Q: How does an antibody grip a site that mixes acidic side chains, small nonpolar patches and exposed loop backbone? The target is a tail fiber assembly protein from Pseudoalteromonas.

Target sequence: MIVSLIHNGIQYTNFSAEALLAEGVPESVIDEAQHSQDWEEVRSKRNQLLTQCDWTQMADVGMSEVQKQDWLDYRQALRDIPTQASNPQEINWPAIPSGE

Starting antibody Fv: VH: DVQLQESGPSLVKPSQTLSLTCSVTGDDVGNDPASWIRKFPGNRLEYMGYVTTDGSNTYNPSLKSRISITRDTSKNQYYLDLNSVTTEDTATYYCANYEMDYWGQGTLVTVSA VL: DIVLTQSPATLSVTPGNSVSLSCRASQSILKRLHWYQQKSHESPRLLIKYGNHLESGIPSRFSGSGSGTDFTLSINSVETEDFGMYFCQQRFYEPFTFGGGTKLEIK

A model of the two together, with the target as the first chain:
């Protein structure tokens, strides 16, 4: 809904799509900027989730083999997020392992 | 020997809050996260969410603005509140443990004016 | 959301015959698929965890197979007590979605 973009050398920061249309920015330009911004947000969330579970990869963490595999599967699903779908709104997020 | 049982009103008016209680008896139940599931007319099941042993919640995104799942460990009870109900919320409501190998008997809640 | 497509919607079988029920996921869920049985006026009952792990107390005529996107529940020599609804559920992606169900009925 709120997006930032550059069009014809003008920087628009935190504008609604309606405000950008009123400024003469084409809908296609707005849609492309929103698409790029949505992907940046997806990648940022993915990286944060990976960082939050980096501790599970330490060699001497006390986890069962099932728990270790669950975290490996979770982390791999996170790494695969950018190739999961072409539309960022269609991304399915893996469930954080619950320990069982 | 674990038993779960849902209780609450069977009829709720539109725009009101649906409130259900899950009462739990038996061994090892107070440490297990609890889930709420509903079955619509026509046999469609929906996982509503769960509450963890530390009181954190995970909700189905389709419900997250309306749903609250809480617990009272001193009473061995879990609670479901669903705000602003419509007739589309008419369903049989179940509580279950996280693994979903123990289910309550279910309670039919009808949302009708 | 992960969509689980169960087929067939209805399966008519004579007791003593064997059947297979299909569950297909819209993307890989590894082996994080569970199977439930629900008879009329009863709560669901967990049959199979993780694609192929038979729950304690479930008859050995039930078995599960598959991984990734294609999963099968098999019942060897169906008994009259087996008639009812069968649901698959995935537990790898949030929310934990269910399939639309397969009704197993007497032929």
């Amino acid at each position: 809904m709120i997006v930032s973009l550059i069009h014809n050398g003008i920087q628009y920061t935190n504008f609604s799509a309606e405000a950008l249309l009123a400024e003469g920015v084409p809908e296609s330009v707005i849609d492309e900027a929103q698409h790029s911004q949505d992907w940046e947000e997806v990648r940022s969330k993915r990286n944060q989730l990976l960082t939050q579970c980096d501790w599970t990869q330490m060699a001497d963490v006390g986890m069962s083999e099932v728990q270790k595999q669950d975290w490996l599967d979770y982390r791999q699903a996170l790494r695969d997020i950018p190739t999961q779908a072409s539309n960022p709104q269609e991304i399915n997020w893996p469930a954080i392992p619950s320990g069982e | 020997d674990v038993q779960l049982q849902e209780s609450g009103p069977s009829l709720v008016k539109p725009s009101q809050t649906l409130s259900l209680t899950c009462s739990v008896t038996g061994d090892d139940v107070g440490n297990d996260p609890a889930s709420w599931i509903r079955k619509f007319p026509g046999n469609r099941l929906e996982y509503m969410g769960y509450v963890t042993t530390d009181g954190s919640n995970t909700y189905n995104p389709s419900l997250k603005s309306r749903i609250s799942i809480t617990r009272d460990t001193s009473k061995n009870q879990y609670y479901l509140d669903l705000n602003s109900v419509t007739t589309e919320d008419t369903a049989t409501y179940y509580c279950a443990n996280y693994e979903m190998d123990y289910w309550g008997q279910g309670t039919l809640v009808t949302v009708s004016a | 959301d992960i969509v689980l497509t169960q087929s067939p919607a209805t399966l008519s079988v004579t007791p003593g015959n064997s059947v297979s029920l299909s569950c297909r996921a819209s993307q890989s869920i590894l082996k994080r698929l569970h199977w439930y049985q629900q008879k009329s006026h009863e709560s669901p009952r967990l049959l199979i965890k993780y694609g192929n792990h038979l729950e304690s107390g479930i008859p050995s005529r039930f078995s599960g197979s598959g991984s990734g996107t294609d999963f099968t529940l098999s019942i060897n020599s169906v008994e009259t007590e087996d008639f009812g609804m069968y649901f698959c559920q995935q537990r790898f992606y949030e929310p934990f979605t269910f399939g639309g169900g397969t009704k197993l009925e007497i032929k």

A: It has to accommodate the charges while fitting against the rest. The structures and binding effects described here come from computation, with no measurement behind them. HC and LC mean the antibody's heavy and light chains, and numbering is sequential along each chain.

Q: What does LC Phe92 to Met do, in CDR-L3?

A: The replacement is predicted to be damaging. Phe lies against target Asp73 and Ala77. Met keeps Asp73 and the backbone hydrogen bond to target Ala95, but leaves Ala77 to LC Tyr93. A flat ring probably covers this helix face better than a flexible chain.

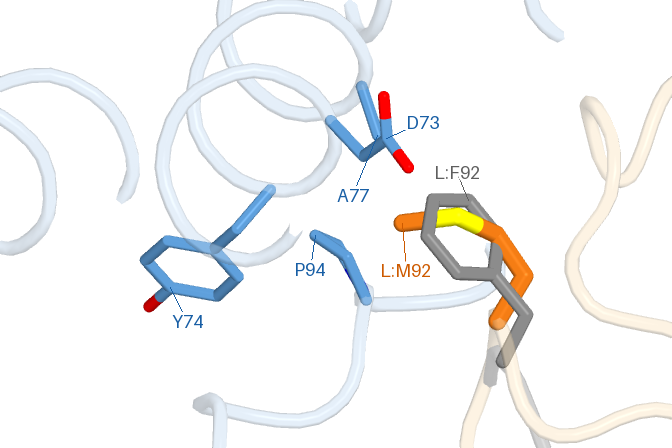
LC Phe92 to Met near target Asp73, Tyr74, Ala77 and Pro94, with the old side chain gray, the new one orange and the target's residues blue. Throughout, dashed lines are the polar contacts of just the one model drawn; a bond that most other predictions lack is treated as absent in the text.

Q: And HC Glu99 to Asn, in CDR-H3?

A: The modelled interaction gets stronger, and this design becomes the running best. Glu grazes target Glu100, whereas Asn has no lasting contact, and LC Tyr93 now reaches target Ala77. Removing a negative charge near another plausibly relieves repulsion.

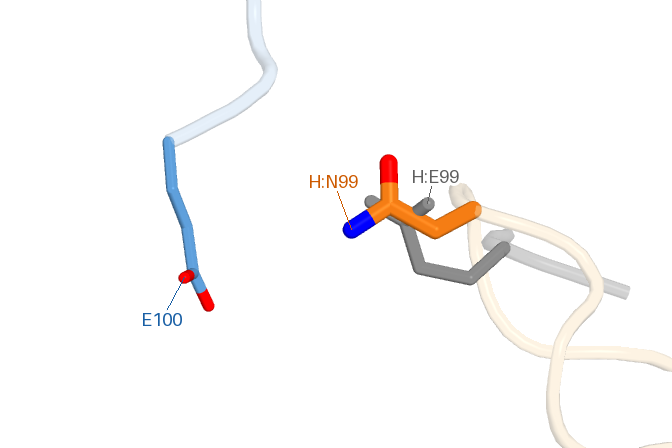
HC Glu99 to Asn, with target Glu100.

Q: What about LC Lys31 to His, in CDR-L1?

A: It is predicted to be tolerated, with essentially no change. Neither side chain settles against the target, which may explain the indifference. The running best keeps Lys.

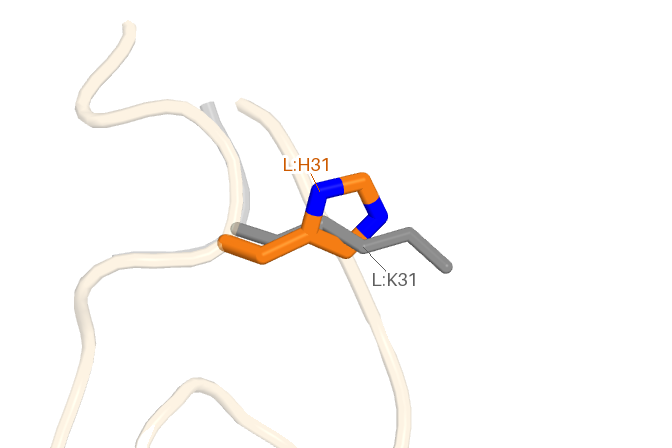
LC Lys31 to His, with no target residue close enough to be drawn.

Q: How does LC Tyr93 to Gly fare, in CDR-L3?

A: This is predicted to be severely damaging and is dropped. Tyr rests on target Ala77, Asn92, Trp93 and Pro94, while the Gly design has no reliable placement. Losing the ring probably removes a broad packing surface, and Gly may also loosen the loop.

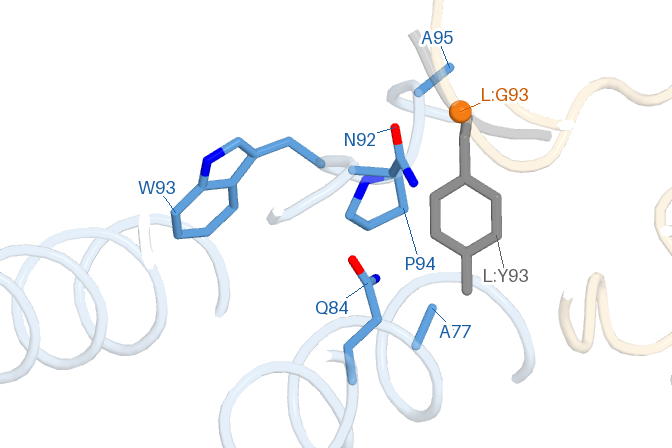
LC Tyr93 to Gly, with target Ala77, Asn92, Trp93 and Pro94.

Q: And LC Tyr93 to Phe?

A: The modelled interaction is about unchanged, so Tyr stays. Phe still covers target Asn92, Trp93 and Pro94, although the Ala77 contact goes, as does a salt bridge from LC Arg32 to target Asp73. The ring seems to matter more than its hydroxyl.

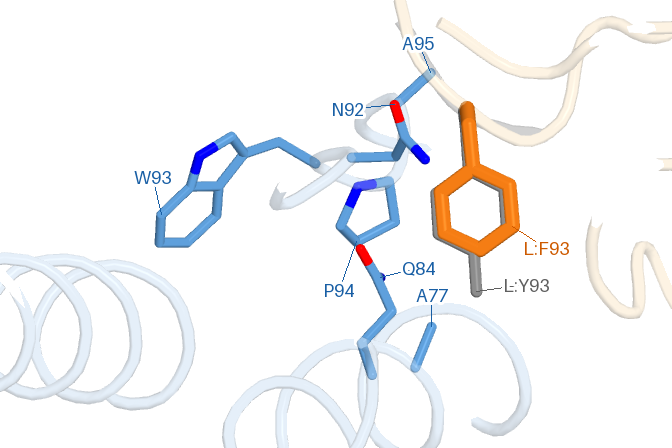
LC Tyr93 to Phe, with target Ala77, Asn92, Trp93 and Pro94.

Q: What happens with HC Tyr98 to Gln, in CDR-H3?

A: The replacement is predicted to be advantageous and joins HC Asn99 in the running best. Tyr simply leans on target Ser98, while Gln hydrogen-bonds to its backbone and side chain. An amide appears to suit this polar stretch.

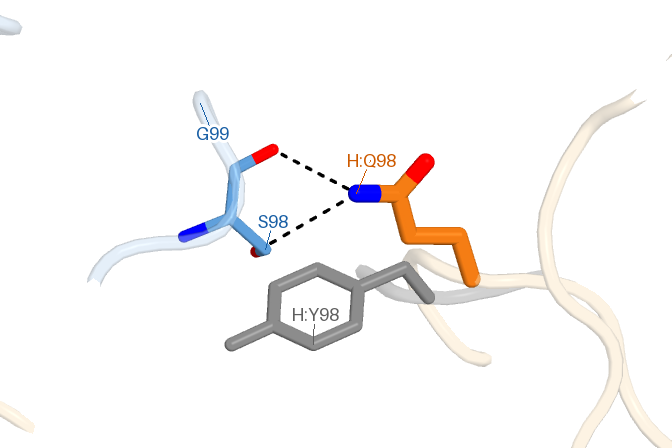
HC Tyr98 to Gln, with target Ser98 and Gly99.

Q: What about LC Arg32 to Lys in CDR-L1, together with LC Arg91 to Lys in CDR-L3?

A: The modelled interaction gets stronger, and both are carried forward. In the running best, LC Arg32 pairs with target Asp70. Lys forms salt bridges with Asp70 and Asp73 and also lies against the latter. LC Lys91 brushes target Ala95, as Arg does, and now Glu100, while HC Gln98 gains packing on target Ser98. Better charge pairing could explain the gain, but neither replacement can be credited alone.

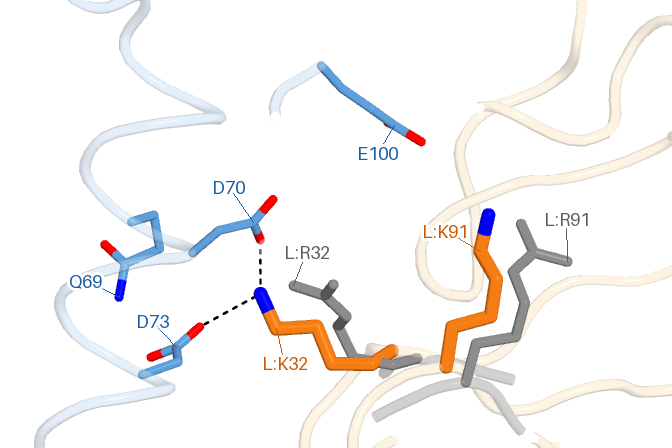
LC Arg32 to Lys and LC Arg91 to Lys, with target Asp70, Asp73 and Glu100.

Q: And HC Gln98 to Phe with LC Phe96 to Tyr, in CDR-L3?

A: The pair is predicted to be damaging, and neither is kept. HC Phe98 touches target Ser98 but cannot make Gln's hydrogen bond to its backbone. LC Tyr96 only skims target Ala95, which Phe sits against. Either loss could be responsible.

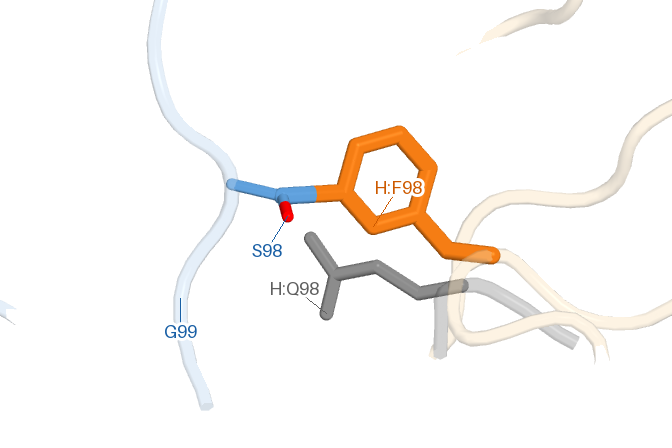
HC Gln98 to Phe, with target Ser98 and Gly99.

Q: What does LC Tyr93 to Lys do?

A: The modelled interaction gets much weaker, so Tyr remains. Its packing on target Asn92, Trp93 and Pro94 gives way to an uncertain binding arrangement. A slender, charged chain is probably a poor substitute for the flat face that Tyr and Phe share.

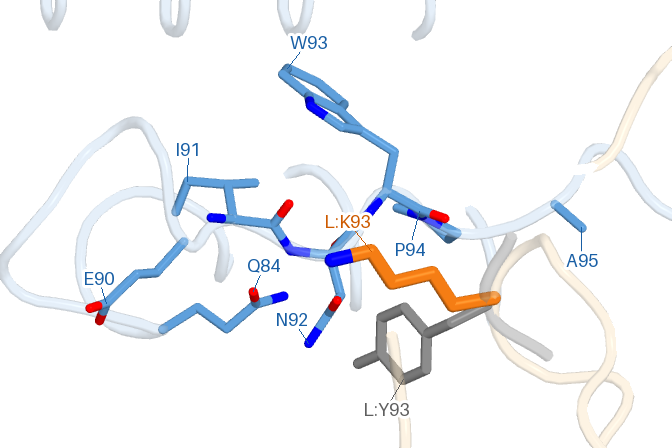
LC Tyr93 to Lys, laid onto the earlier design's pose, with target Asn92, Trp93 and Pro94.

Q: And LC Lys32 to Ala?

A: That is predicted to be highly damaging and is set aside. Lys bridges target Asp70 and Asp73, while the Ala design cannot be placed with confidence. A methyl group offers neither the charge nor the reach that these carboxylates seem to favor.

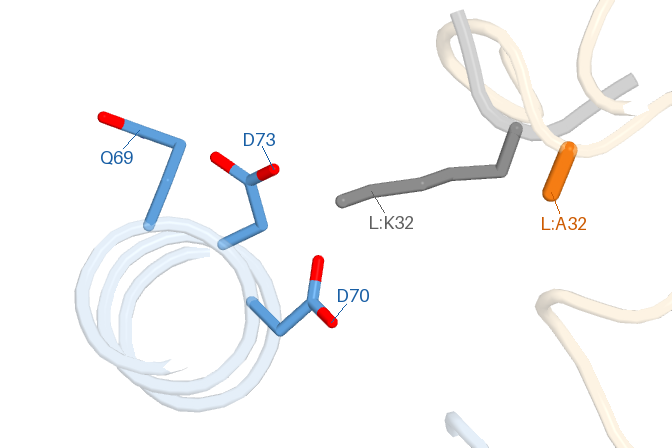
LC Lys32 to Ala, with target Asp70 and Asp73.

Q: What about LC Leu30 to Val, in CDR-L1?

A: It is predicted to be tolerated, without a gain, so Leu stays. Both rest on target Asp73. HC Gln98 loses its packing on target Ser98 and its hydrogen bond to that backbone, and LC Lys32 loses its packing on Asp73. The contacts do not explain why the outcome holds level.

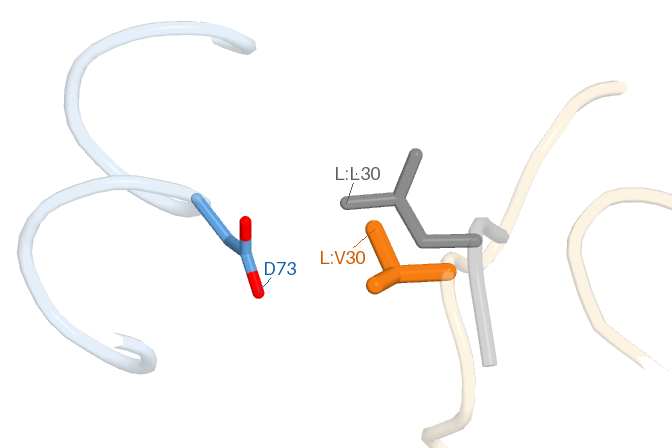
LC Leu30 to Val, with target Asp73.

Q: How does LC Lys32 to Ser fare?

A: The modelled interaction gets weaker, and the running best stands. Ser gives up the salt bridges to target Asp70 and Asp73 and makes no stable contact, presumably being too short and uncharged. HC Gln98 also loses its packing and backbone hydrogen bond at target Ser98, and LC Tyr50 its hydrogen bond to target Glu100.

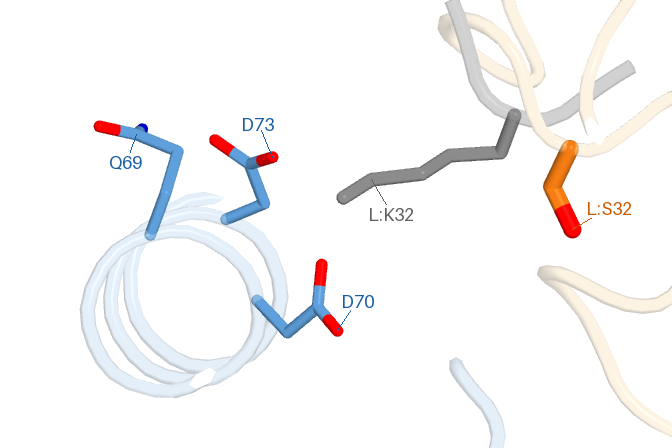
LC Lys32 to Ser, with target Asp70 and Asp73.

Q: And LC Lys32 to Asn?

A: This replacement is predicted to be damaging and is not kept. Asn only grazes target Asp70 and Asp73, suggesting that polarity cannot substitute for a long, positive side chain. Why Ala fares worse than Ser or Asn is unclear from the contacts.

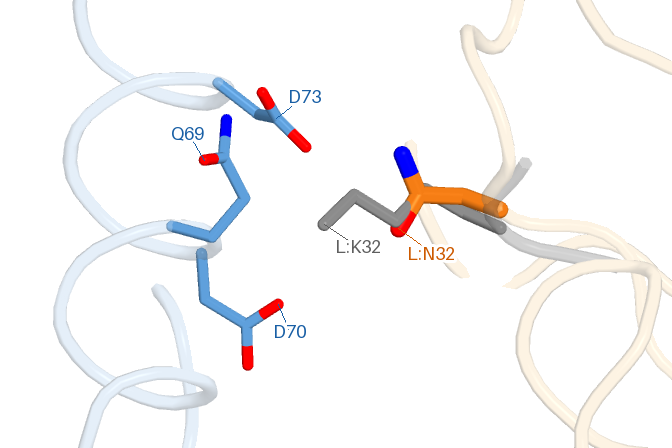
LC Lys32 to Asn, with target Asp70 and Asp73.

Q: What happens with LC Lys91 to Tyr plus LC Glu94 to Gly, both in CDR-L3?

A: The modelled interaction gets far weaker, and both are discarded. In the running best, LC Lys91 lightly touches target Ala95 and Glu100, while LC Glu94 lies on Ala95 and hydrogen-bonds backbone to backbone with target Trp93. The new design has no dependable pose. Gly may loosen that pairing, or Tyr may crowd the loop and remove a useful charge, but their effects cannot be separated.

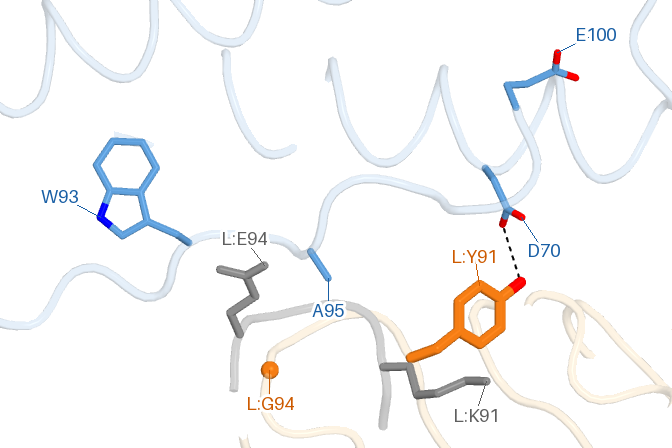
LC Lys91 to Tyr and LC Glu94 to Gly, with target Trp93, Ala95 and Glu100.

Q: And LC Leu30 to Ile?

A: It is predicted to be tolerated, with no real difference, and Leu is retained. Ile meets target Asp73 as Leu and Val do, so the exact branching seems unimportant.

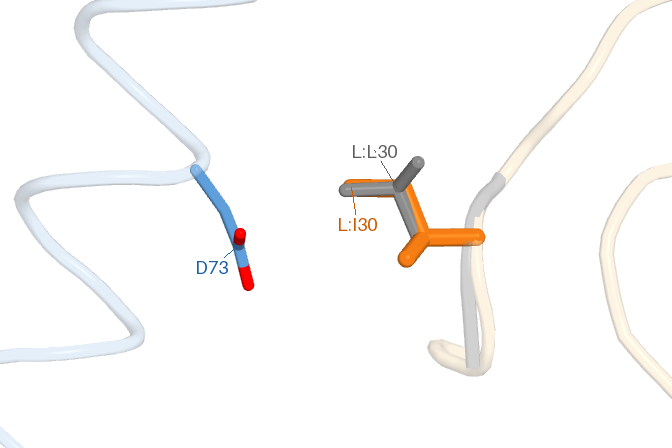
LC Leu30 to Ile, with target Asp73.

Q: Which design is best overall?

A: The one carrying HC Tyr98 to Gln, HC Glu99 to Asn, LC Arg32 to Lys and LC Arg91 to Lys. Its modelled interaction is much stronger than the starting design's, with moderate confidence in the interface.

Final sequences: VH: DVQLQESGPSLVKPSQTLSLTCSVTGDDVGNDPASWIRKFPGNRLEYMGYVTTDGSNTYNPSLKSRISITRDTSKNQYYLDLNSVTTEDTATYYCANQNMDYWGQGTLVTVSA VL: DIVLTQSPATLSVTPGNSVSLSCRASQSILKKLHWYQQKSHESPRLLIKYGNHLESGIPSRFSGSGSGTDFTLSINSVETEDFGMYFCQQKFYEPFTFGGGTKLEIK

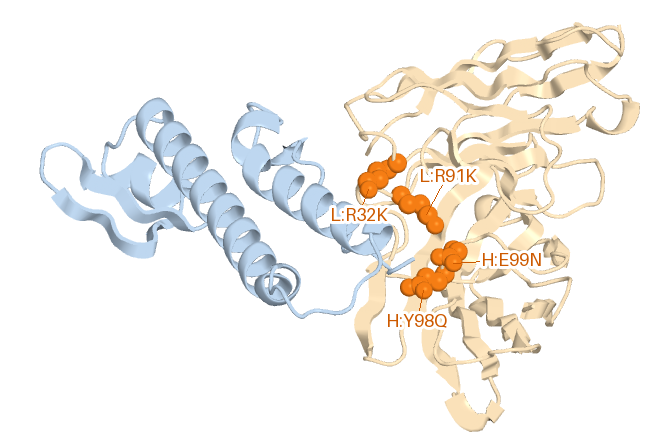
The whole final complex, with the target pale blue, the binder pale orange and side chains that differ from the start as orange spheres.

Q: What does this target want from a binder?

A: The predictions favor a long, positive side chain at LC position 32, facing target Asp70 and Asp73. They favor rings in CDR-L3: Phe at 92 against the target helix, and Tyr or Phe at 93 against target Asn92 to Pro94. That antibody loop also pairs its backbone with target Trp93 and Ala95. On the HC, they favor Gln at 98 to hydrogen-bond with target Ser98, and neutral Asn at 99 near target Glu100.

LC position 30 accepts Leu, Val or Ile, and 31 accepts Lys or His. LC Asp1, Ile2 and Gln27 meet target Asn92, and LC Tyr50 meets target Val66, Asp70 and Glu100, but their preferences are untested.

The predictions argue against short, neutral residues at LC 32, losing the ring at LC 92 or 93, and an acid at HC 99. They also disfavor HC Phe98 with LC Tyr96, and LC Tyr91 with LC Gly94, each judged only as a pair.